Interviewer: How does an antibody grip a surface where acidic side chains crowd around hydrophobic strands, given that burying a charge without a partner is costly? Our target is a DUF3617 family protein from Agrobacterium.

Target: MGYLKTTVAVAAFSLVFVGTFASANEDSILGTWRGKYAESCKAVEDVTTEHFIKIGKNKTIGYEGECDVIRQTKKQGVHELQILCEAEGETVRDTLKIKVFSRDQISINGETYDRCK

Starting antibody Fv: VH: QVQLVQSGAEVKKPGSSVKVSCKASGGSSSFRIFGWVRQAPGQGLEWVGSVISLFGKANYARKFQGRVTITADKSSNIAYMELTSLRFEDTAVYYCARHVRDPDQSFFAPGGRSMDVWGQGTTVTVSS VL: QSALTQPPSASGSPGQSVTISCTGTYNDPGKDDYYSWYQQHAGKVPKLMIFEDNKRPSGVPDRFSGSKSGNTASLTVSGLQAEDEADYYCSSKYISRPVIVFGGGTKLTVL

Designer: Every structure and outcome here is a computational prediction, not a measurement. Numbering runs sequentially along each chain, without an antibody scheme.

Interviewer: Consider heavy-chain I52V/P103K/F108W/G111F. On the target, I52 touches Y63, P103 nothing steadily, F108 a pocket including I53, I83 and L96, and G111 grazes E50. Does this raise, lower or preserve binding?

Designer: It raises predicted binding and becomes the current lead. V52 keeps target Y63, K103 pairs with E90, W108 lies against L96 and I108, and F111 reaches Y37 and H51. The added salt bridge and aromatic contact may help, but no replacement is isolated.

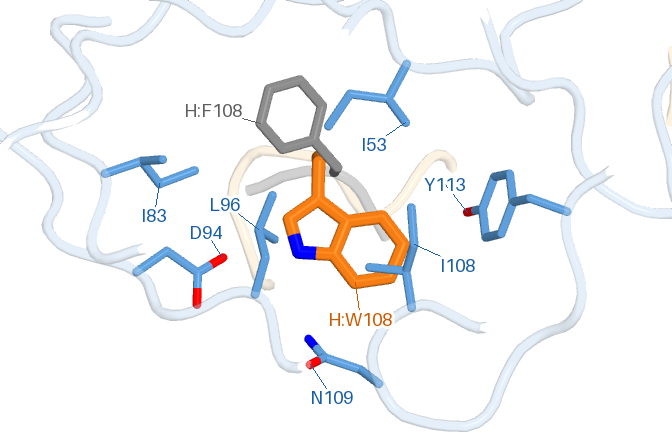
Heavy-chain F108W near target I53, L96 and I108, with the old side chain gray, the new orange and the target blue. In every panel, a dashed line is a polar contact in that particular model; only those that persist from model to model count as bonds in the text.

Interviewer: Heavy-chain R113 forms salt bridges with target E50 and E64, while W108 touches L96 and I108. Would W108Y/R113S bind any differently?

Designer: Yes, far more weakly, by prediction. Y108 fills the pocket and hydrogen-bonds to target T60, but S113 has no steady contact. Losing both salt bridges without compensation probably outweighs that fit.

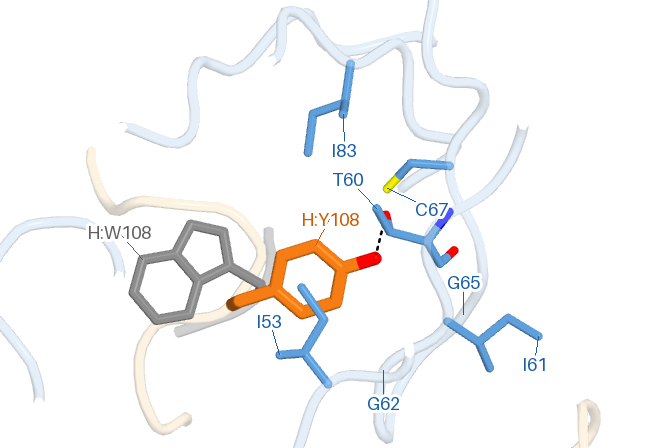
Heavy-chain W108Y with target I53, T60 and I83.

Interviewer: Heavy-chain F55, in CDR-H2, covers target V47, F52 and I61 through Y63; S106 hydrogen-bonds to D94. Does F55V/S106V tend to improve or spoil binding?

Designer: It tends to spoil predicted binding. V55 only brushes target Y63, and V106 meets D94 without the bond. Valine seems too small for one job and too nonpolar for the other.

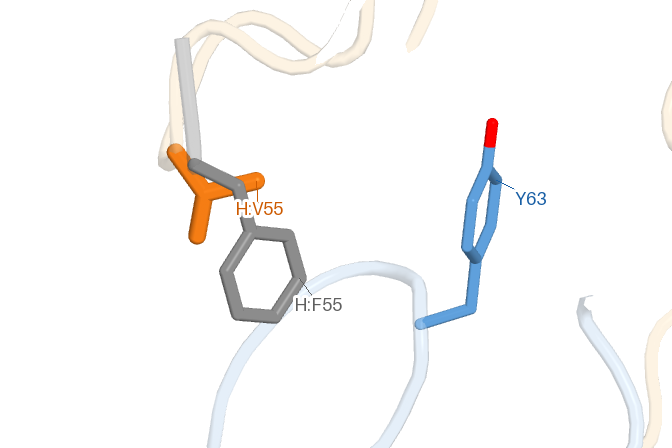
Heavy-chain F55V beside target Y63, with the old binder overlaid on the new pose.

Interviewer: Heavy-chain I33 touches target Y63, N59 bonds to V47's backbone, and S106 and F107's backbone bond to D94, with F107's ring against C67 and C85. Label I33L/N59F/S106P/F107P as gain, loss or neutral.

Designer: A large predicted loss. L33 hardly reaches the target, F59 meets T48 and Y63, P106 grazes D94, and P107 touches C67, C85 and D94. Giving up those hydrogen bonds together is a plausible cause.

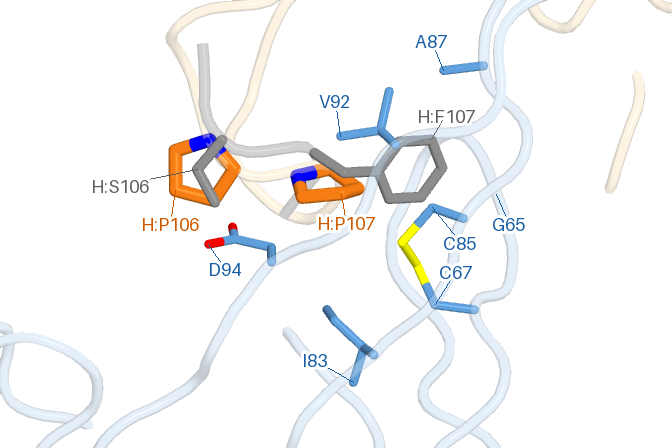
Heavy-chain S106P/F107P with target C67, C85 and D94.

Interviewer: Heavy-chain L54 rests on target G65 and E66, and light-chain P98 on T48 through E50 and Y63. How does binding shift, if at all, with heavy-chain L54Y and light-chain P98L?

Designer: Predicted binding shifts upward, so both join the current lead. Y54 adds target I61 and E64 and hydrogen-bonds to E66, while L98 touches only Y63 here. A broad ring with a hydroxyl plausibly suits this acidic strand, though either replacement could contribute.

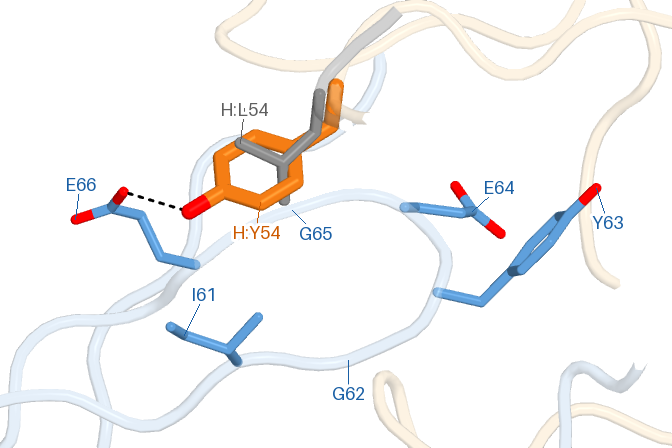
Heavy-chain L54Y along target I61 through E66.

Interviewer: In heavy-chain CDR-H3, F107 touches target C67, C85 and A87; W108 reaches I53, L96, I108 and Y113; F111 meets Y37; and R113 pairs with E50 and E64. Sort F107P/W108Y/F111L/R113L: stronger, weaker or no change?

Designer: A stronger predicted binder, and now the current lead. P107 meets target C85, V92 and D94, and Y108 fills the pocket, bonding to T60. L113 has no steady contact, but L111 covers target E50, Y63 and E64 and bonds to E50 through its backbone, while heavy-chain R101 pairs with E64. These substitute partners may explain why R113 can now go.

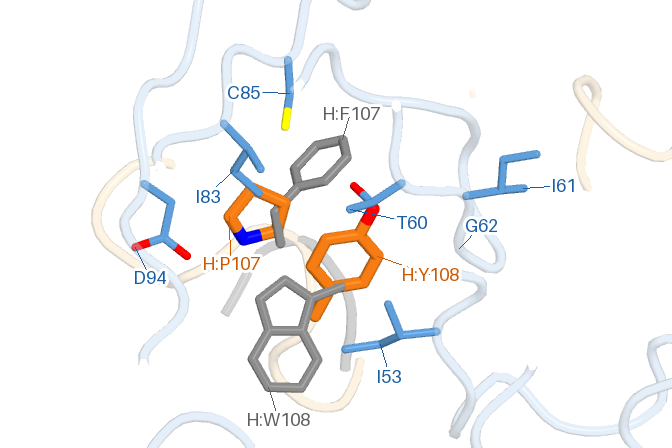
Heavy-chain F107P/W108Y with target T60, I83, C85 and D94.

Interviewer: Consider heavy-chain F31L/R32Y/N59Y/R98T. F31 and R98 graze target E88, R32 pairs with E64 and touches A87 and E88, and N59 bonds to Y63. Is binding raised, lowered or preserved?

Designer: Sharply lowered in the prediction, with a shifted pose. L31 bonds to target E88's backbone, Y32 meets E88 and G89, Y59 bonds to V47's backbone, and T98 holds nothing steadily. These contacts apparently cannot replace the lost salt bridge.

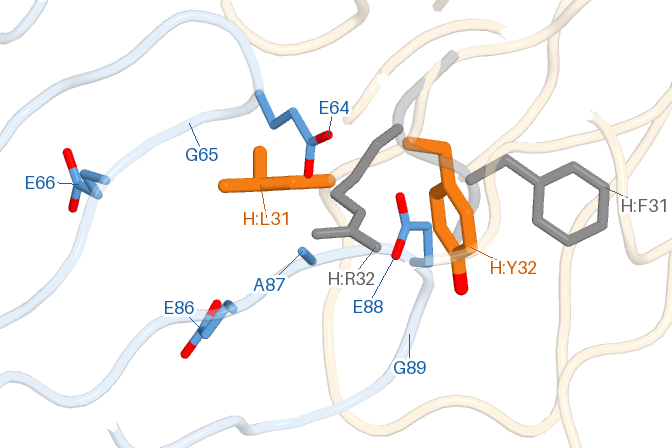
Heavy-chain F31L/R32Y with target E64, E88 and G89.

Interviewer: Would heavy-chain S28T/R32Q/V52N with light-chain L98P bind differently? S28 bonds to the target backbone at E88 and G89, R32 pairs with E64, V52 touches Y63, and L98 covers T48 through E50 and Y63.

Designer: Yes, more weakly, as modelled. N52 bonds to target Y63's backbone, but T28 only grazes E88, Q32 disengages, P98 loses E50, and the pose moves. A loosened CDR-H1 may be responsible.

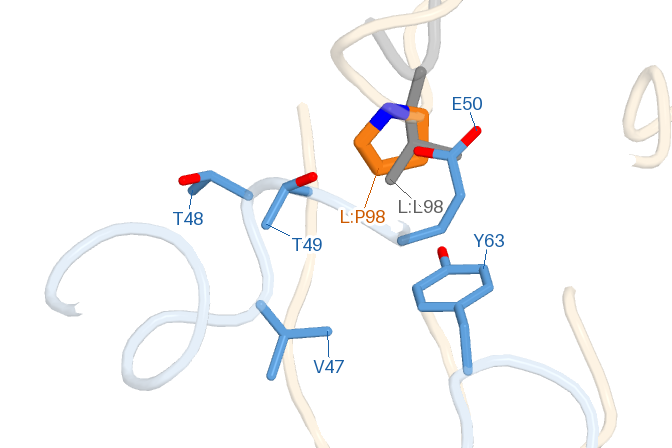
Light-chain L98P with target T48, E50 and Y63.

Interviewer: Light-chain I95 touches target Y37 and bonds through its backbone to H51; L98 covers the T48 loop and Y63. Does I95L/L98T improve or spoil binding?

Designer: It is expected to spoil it. L95 keeps target Y37 but here loses the H51 bond, and T98 bonds to T48 and E50. Those bonds may not repay leucine's lost packing.

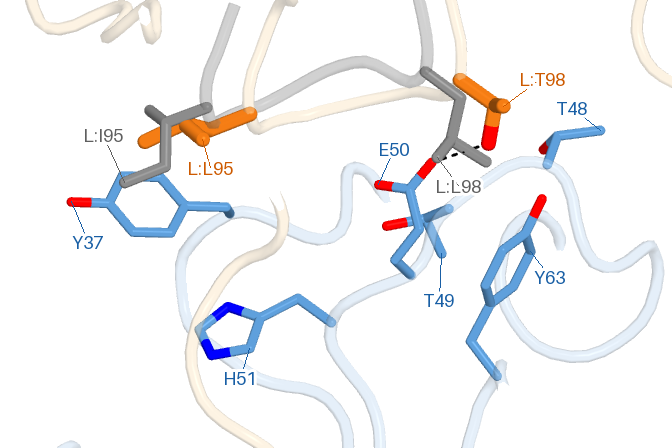
Light-chain I95L/L98T with target Y37, T48, E50 and H51.

Interviewer: Heavy-chain Y54 spans target I61 and E64 through E66, and P110 touches H51. Is Y54H/P110T a gain, a loss or neutral?

Designer: A predicted loss. T110 retains target H51, but H54 keeps only G65 and E66, without the hydrogen bond. The smaller ring probably lacks the reach.

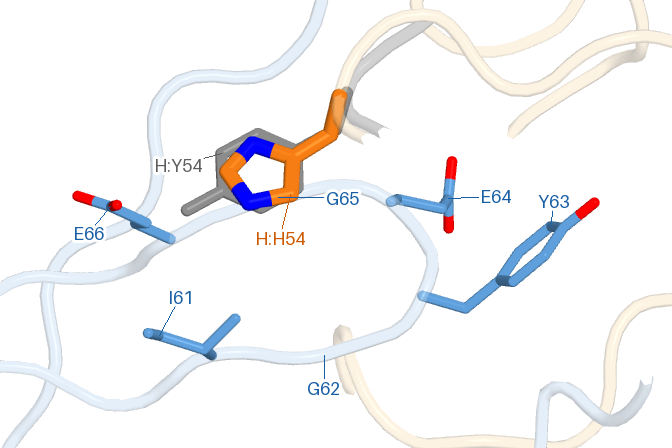
Heavy-chain Y54H with target I61, G65 and E66.

Interviewer: How does binding shift, if at all, with heavy-chain R32Q/Y54L/P107F and light-chain I95L? On the target, R32 holds E64, Y54 bonds to E66, P107 meets C85, V92 and D94, and I95 contacts Y37 and H51.

Designer: Far downward, by prediction. F107 lies against target C67 and C85 with a backbone bond to D94, and L95 keeps both partners. However, Q32 merely brushes E88 and L54 keeps only G65, so the likely cost is abandoning target E64 and E66.

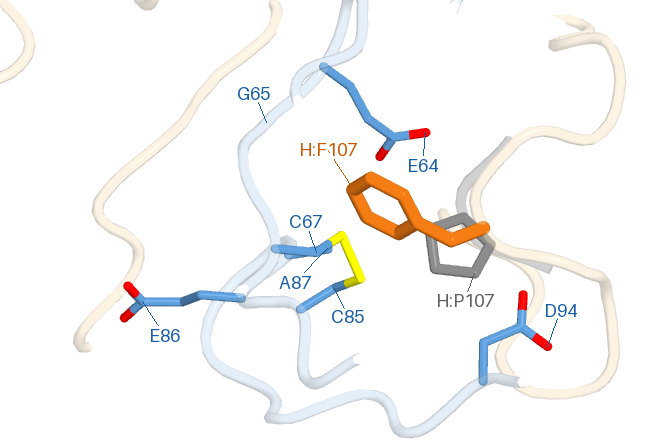
Heavy-chain P107F with target C67, C85 and D94.

Interviewer: Take just heavy-chain R32Q and light-chain I95L, from those same contacts. Stronger, weaker or no change?

Designer: A far weaker predicted binder, in a shifted pose. L95 still holds target Y37 and H51, whereas Q32 has no steady partner. That points toward the arginine without isolating it.

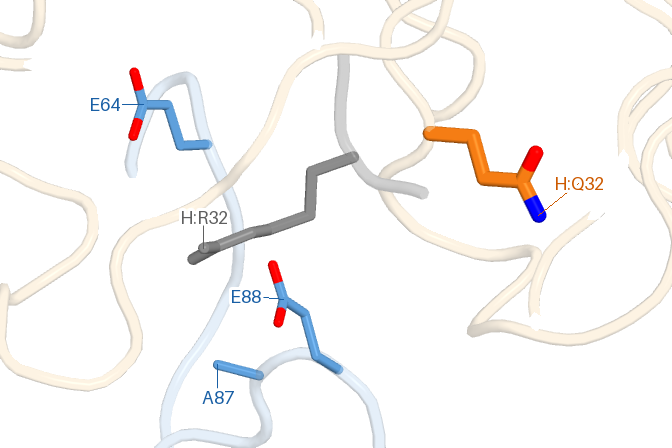
Heavy-chain R32Q with target E64, A87 and E88.

Interviewer: Consider heavy-chain S30T/I33S/F55T with light-chain L98T. S30 grazes target E88, I33 touches Y63 and E64, F55 covers V47, F52 and Y63, and L98 spans the T48 loop and Y63. Does this step raise, lower or preserve binding?

Designer: It greatly lowers predicted binding, and the pose moves. T30 still grazes target E88, S33 bonds to E64, T55 scarcely reaches Y63, and T98 keeps only Y63. Small polar side chains probably strip that tyrosine's hydrophobic cover.

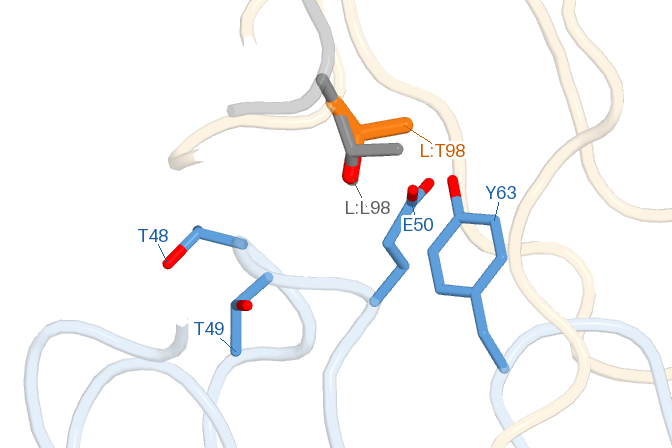
Light-chain L98T with target T48, E50 and Y63.

Interviewer: Heavy-chain R32 pairs with target E64, and Y108 bonds to T60 in the pocket. Would R32S/Y108W bind differently?

Designer: Yes, far more weakly in the model, with an altered pose. S32 only brushes target E88, while W108 keeps I53, I83 and L96 and reaches I108 and N109 but loses T60. An earlier lead tolerates tryptophan, so the missing arginine may matter more.

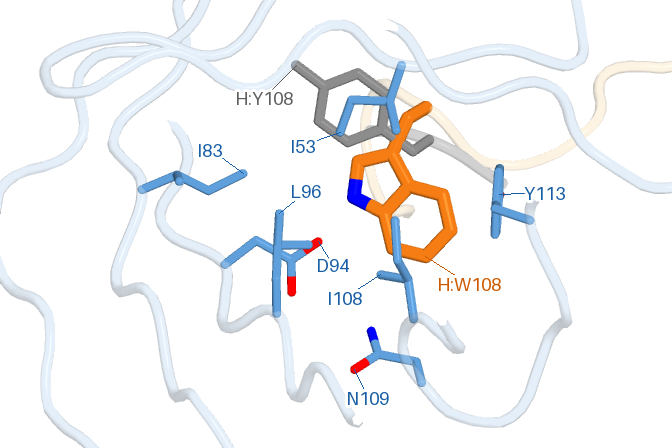
Heavy-chain Y108W with target I53, L96, I108 and N109.

Interviewer: The hydroxyls of heavy-chain Y54 and S106 bond to target E66 and D94. Does Y54F/S106N tend to improve or spoil binding?

Designer: It tends to spoil computed binding. F54 keeps the ring contacts without the bond, and N106 only skims target D94 and N109. This suggests that one or both hydroxyls matter.

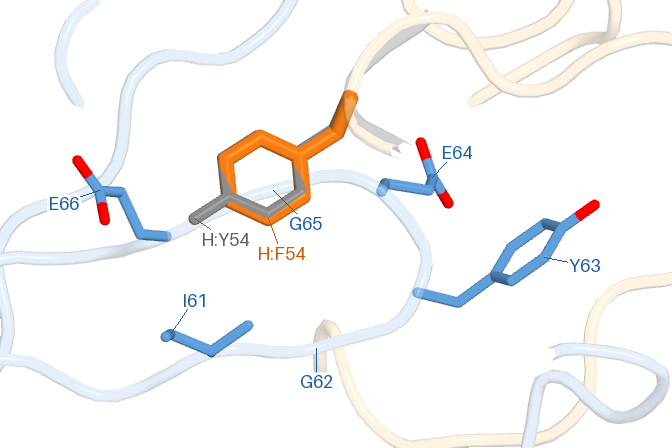
Heavy-chain Y54F with target I61, E64 and E66.

Interviewer: Label heavy-chain S28F/P107T/P110R with light-chain L98F as gain, loss or neutral. S28 bonds to target E88 and G89, P107 touches C85, V92 and D94, P110 meets H51, and L98 covers the T48 loop and Y63.

Designer: A predicted loss. F28 rests on target E88 and G89 without bonding, T107 touches I83 and bonds to D94, R110 disengages, and F98 keeps Y63 and bonds to T48's backbone. With gains and losses mixed, the contacts give no clear explanation.

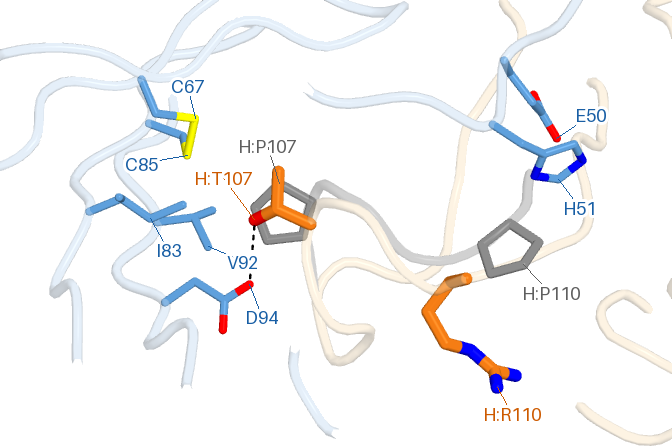
Heavy-chain P107T/P110R with target H51, I83 and D94.

Interviewer: Which design comes out best?

Designer: The lead from the sixth step, predicted to bind far better than the start, with a confidently modelled interface. It carries heavy-chain I52V/L54Y/P103K/F107P/F108Y/G111L/R113L and light-chain P98L.

Final sequence: VH: QVQLVQSGAEVKKPGSSVKVSCKASGGSSSFRIFGWVRQAPGQGLEWVGSVVSYFGKANYARKFQGRVTITADKSSNIAYMELTSLRFEDTAVYYCARHVRDKDQSPYAPLGLSMDVWGQGTTVTVSS VL: QSALTQPPSASGSPGQSVTISCTGTYNDPGKDDYYSWYQQHAGKVPKLMIFEDNKRPSGVPDRFSGSKSGNTASLTVSGLQAEDEADYYCSSKYISRLVIVFGGGTKLTVL

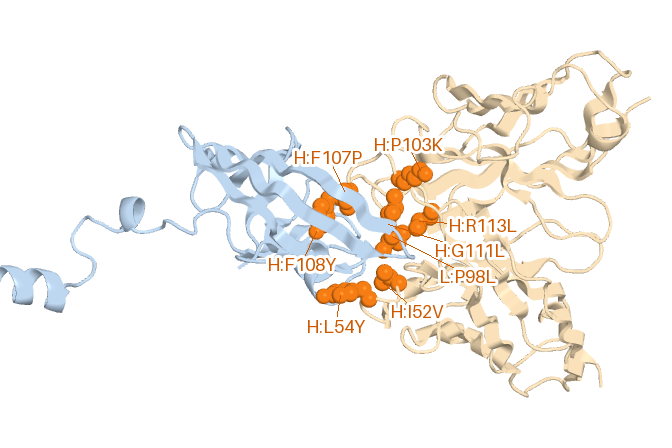
The final complex, target pale blue and binder pale orange, with side chains changed from the start as orange spheres.

Interviewer: What does this target want from a binder?

Designer: The predictions favor hydrophobic packing combined with partners for the acids, though grouped replacements make each assignment an inference. On the heavy chain, they favor tyrosine at 108 for the pocket and target T60, tyrosine at 54 for target E66, arginine at 32 for target E64, and serine at 106 for target D94. Around target Y63, they favor the nonpolar bulk of heavy-chain I33 and F55 and light-chain L98. Heavy-chain P107, L111 and L113 are favored as a set with Y108.

They argue against replacing heavy-chain R32, shrinking the cover over target Y63, dropping those hydroxyls, or removing a salt bridge when nothing else takes over its acid.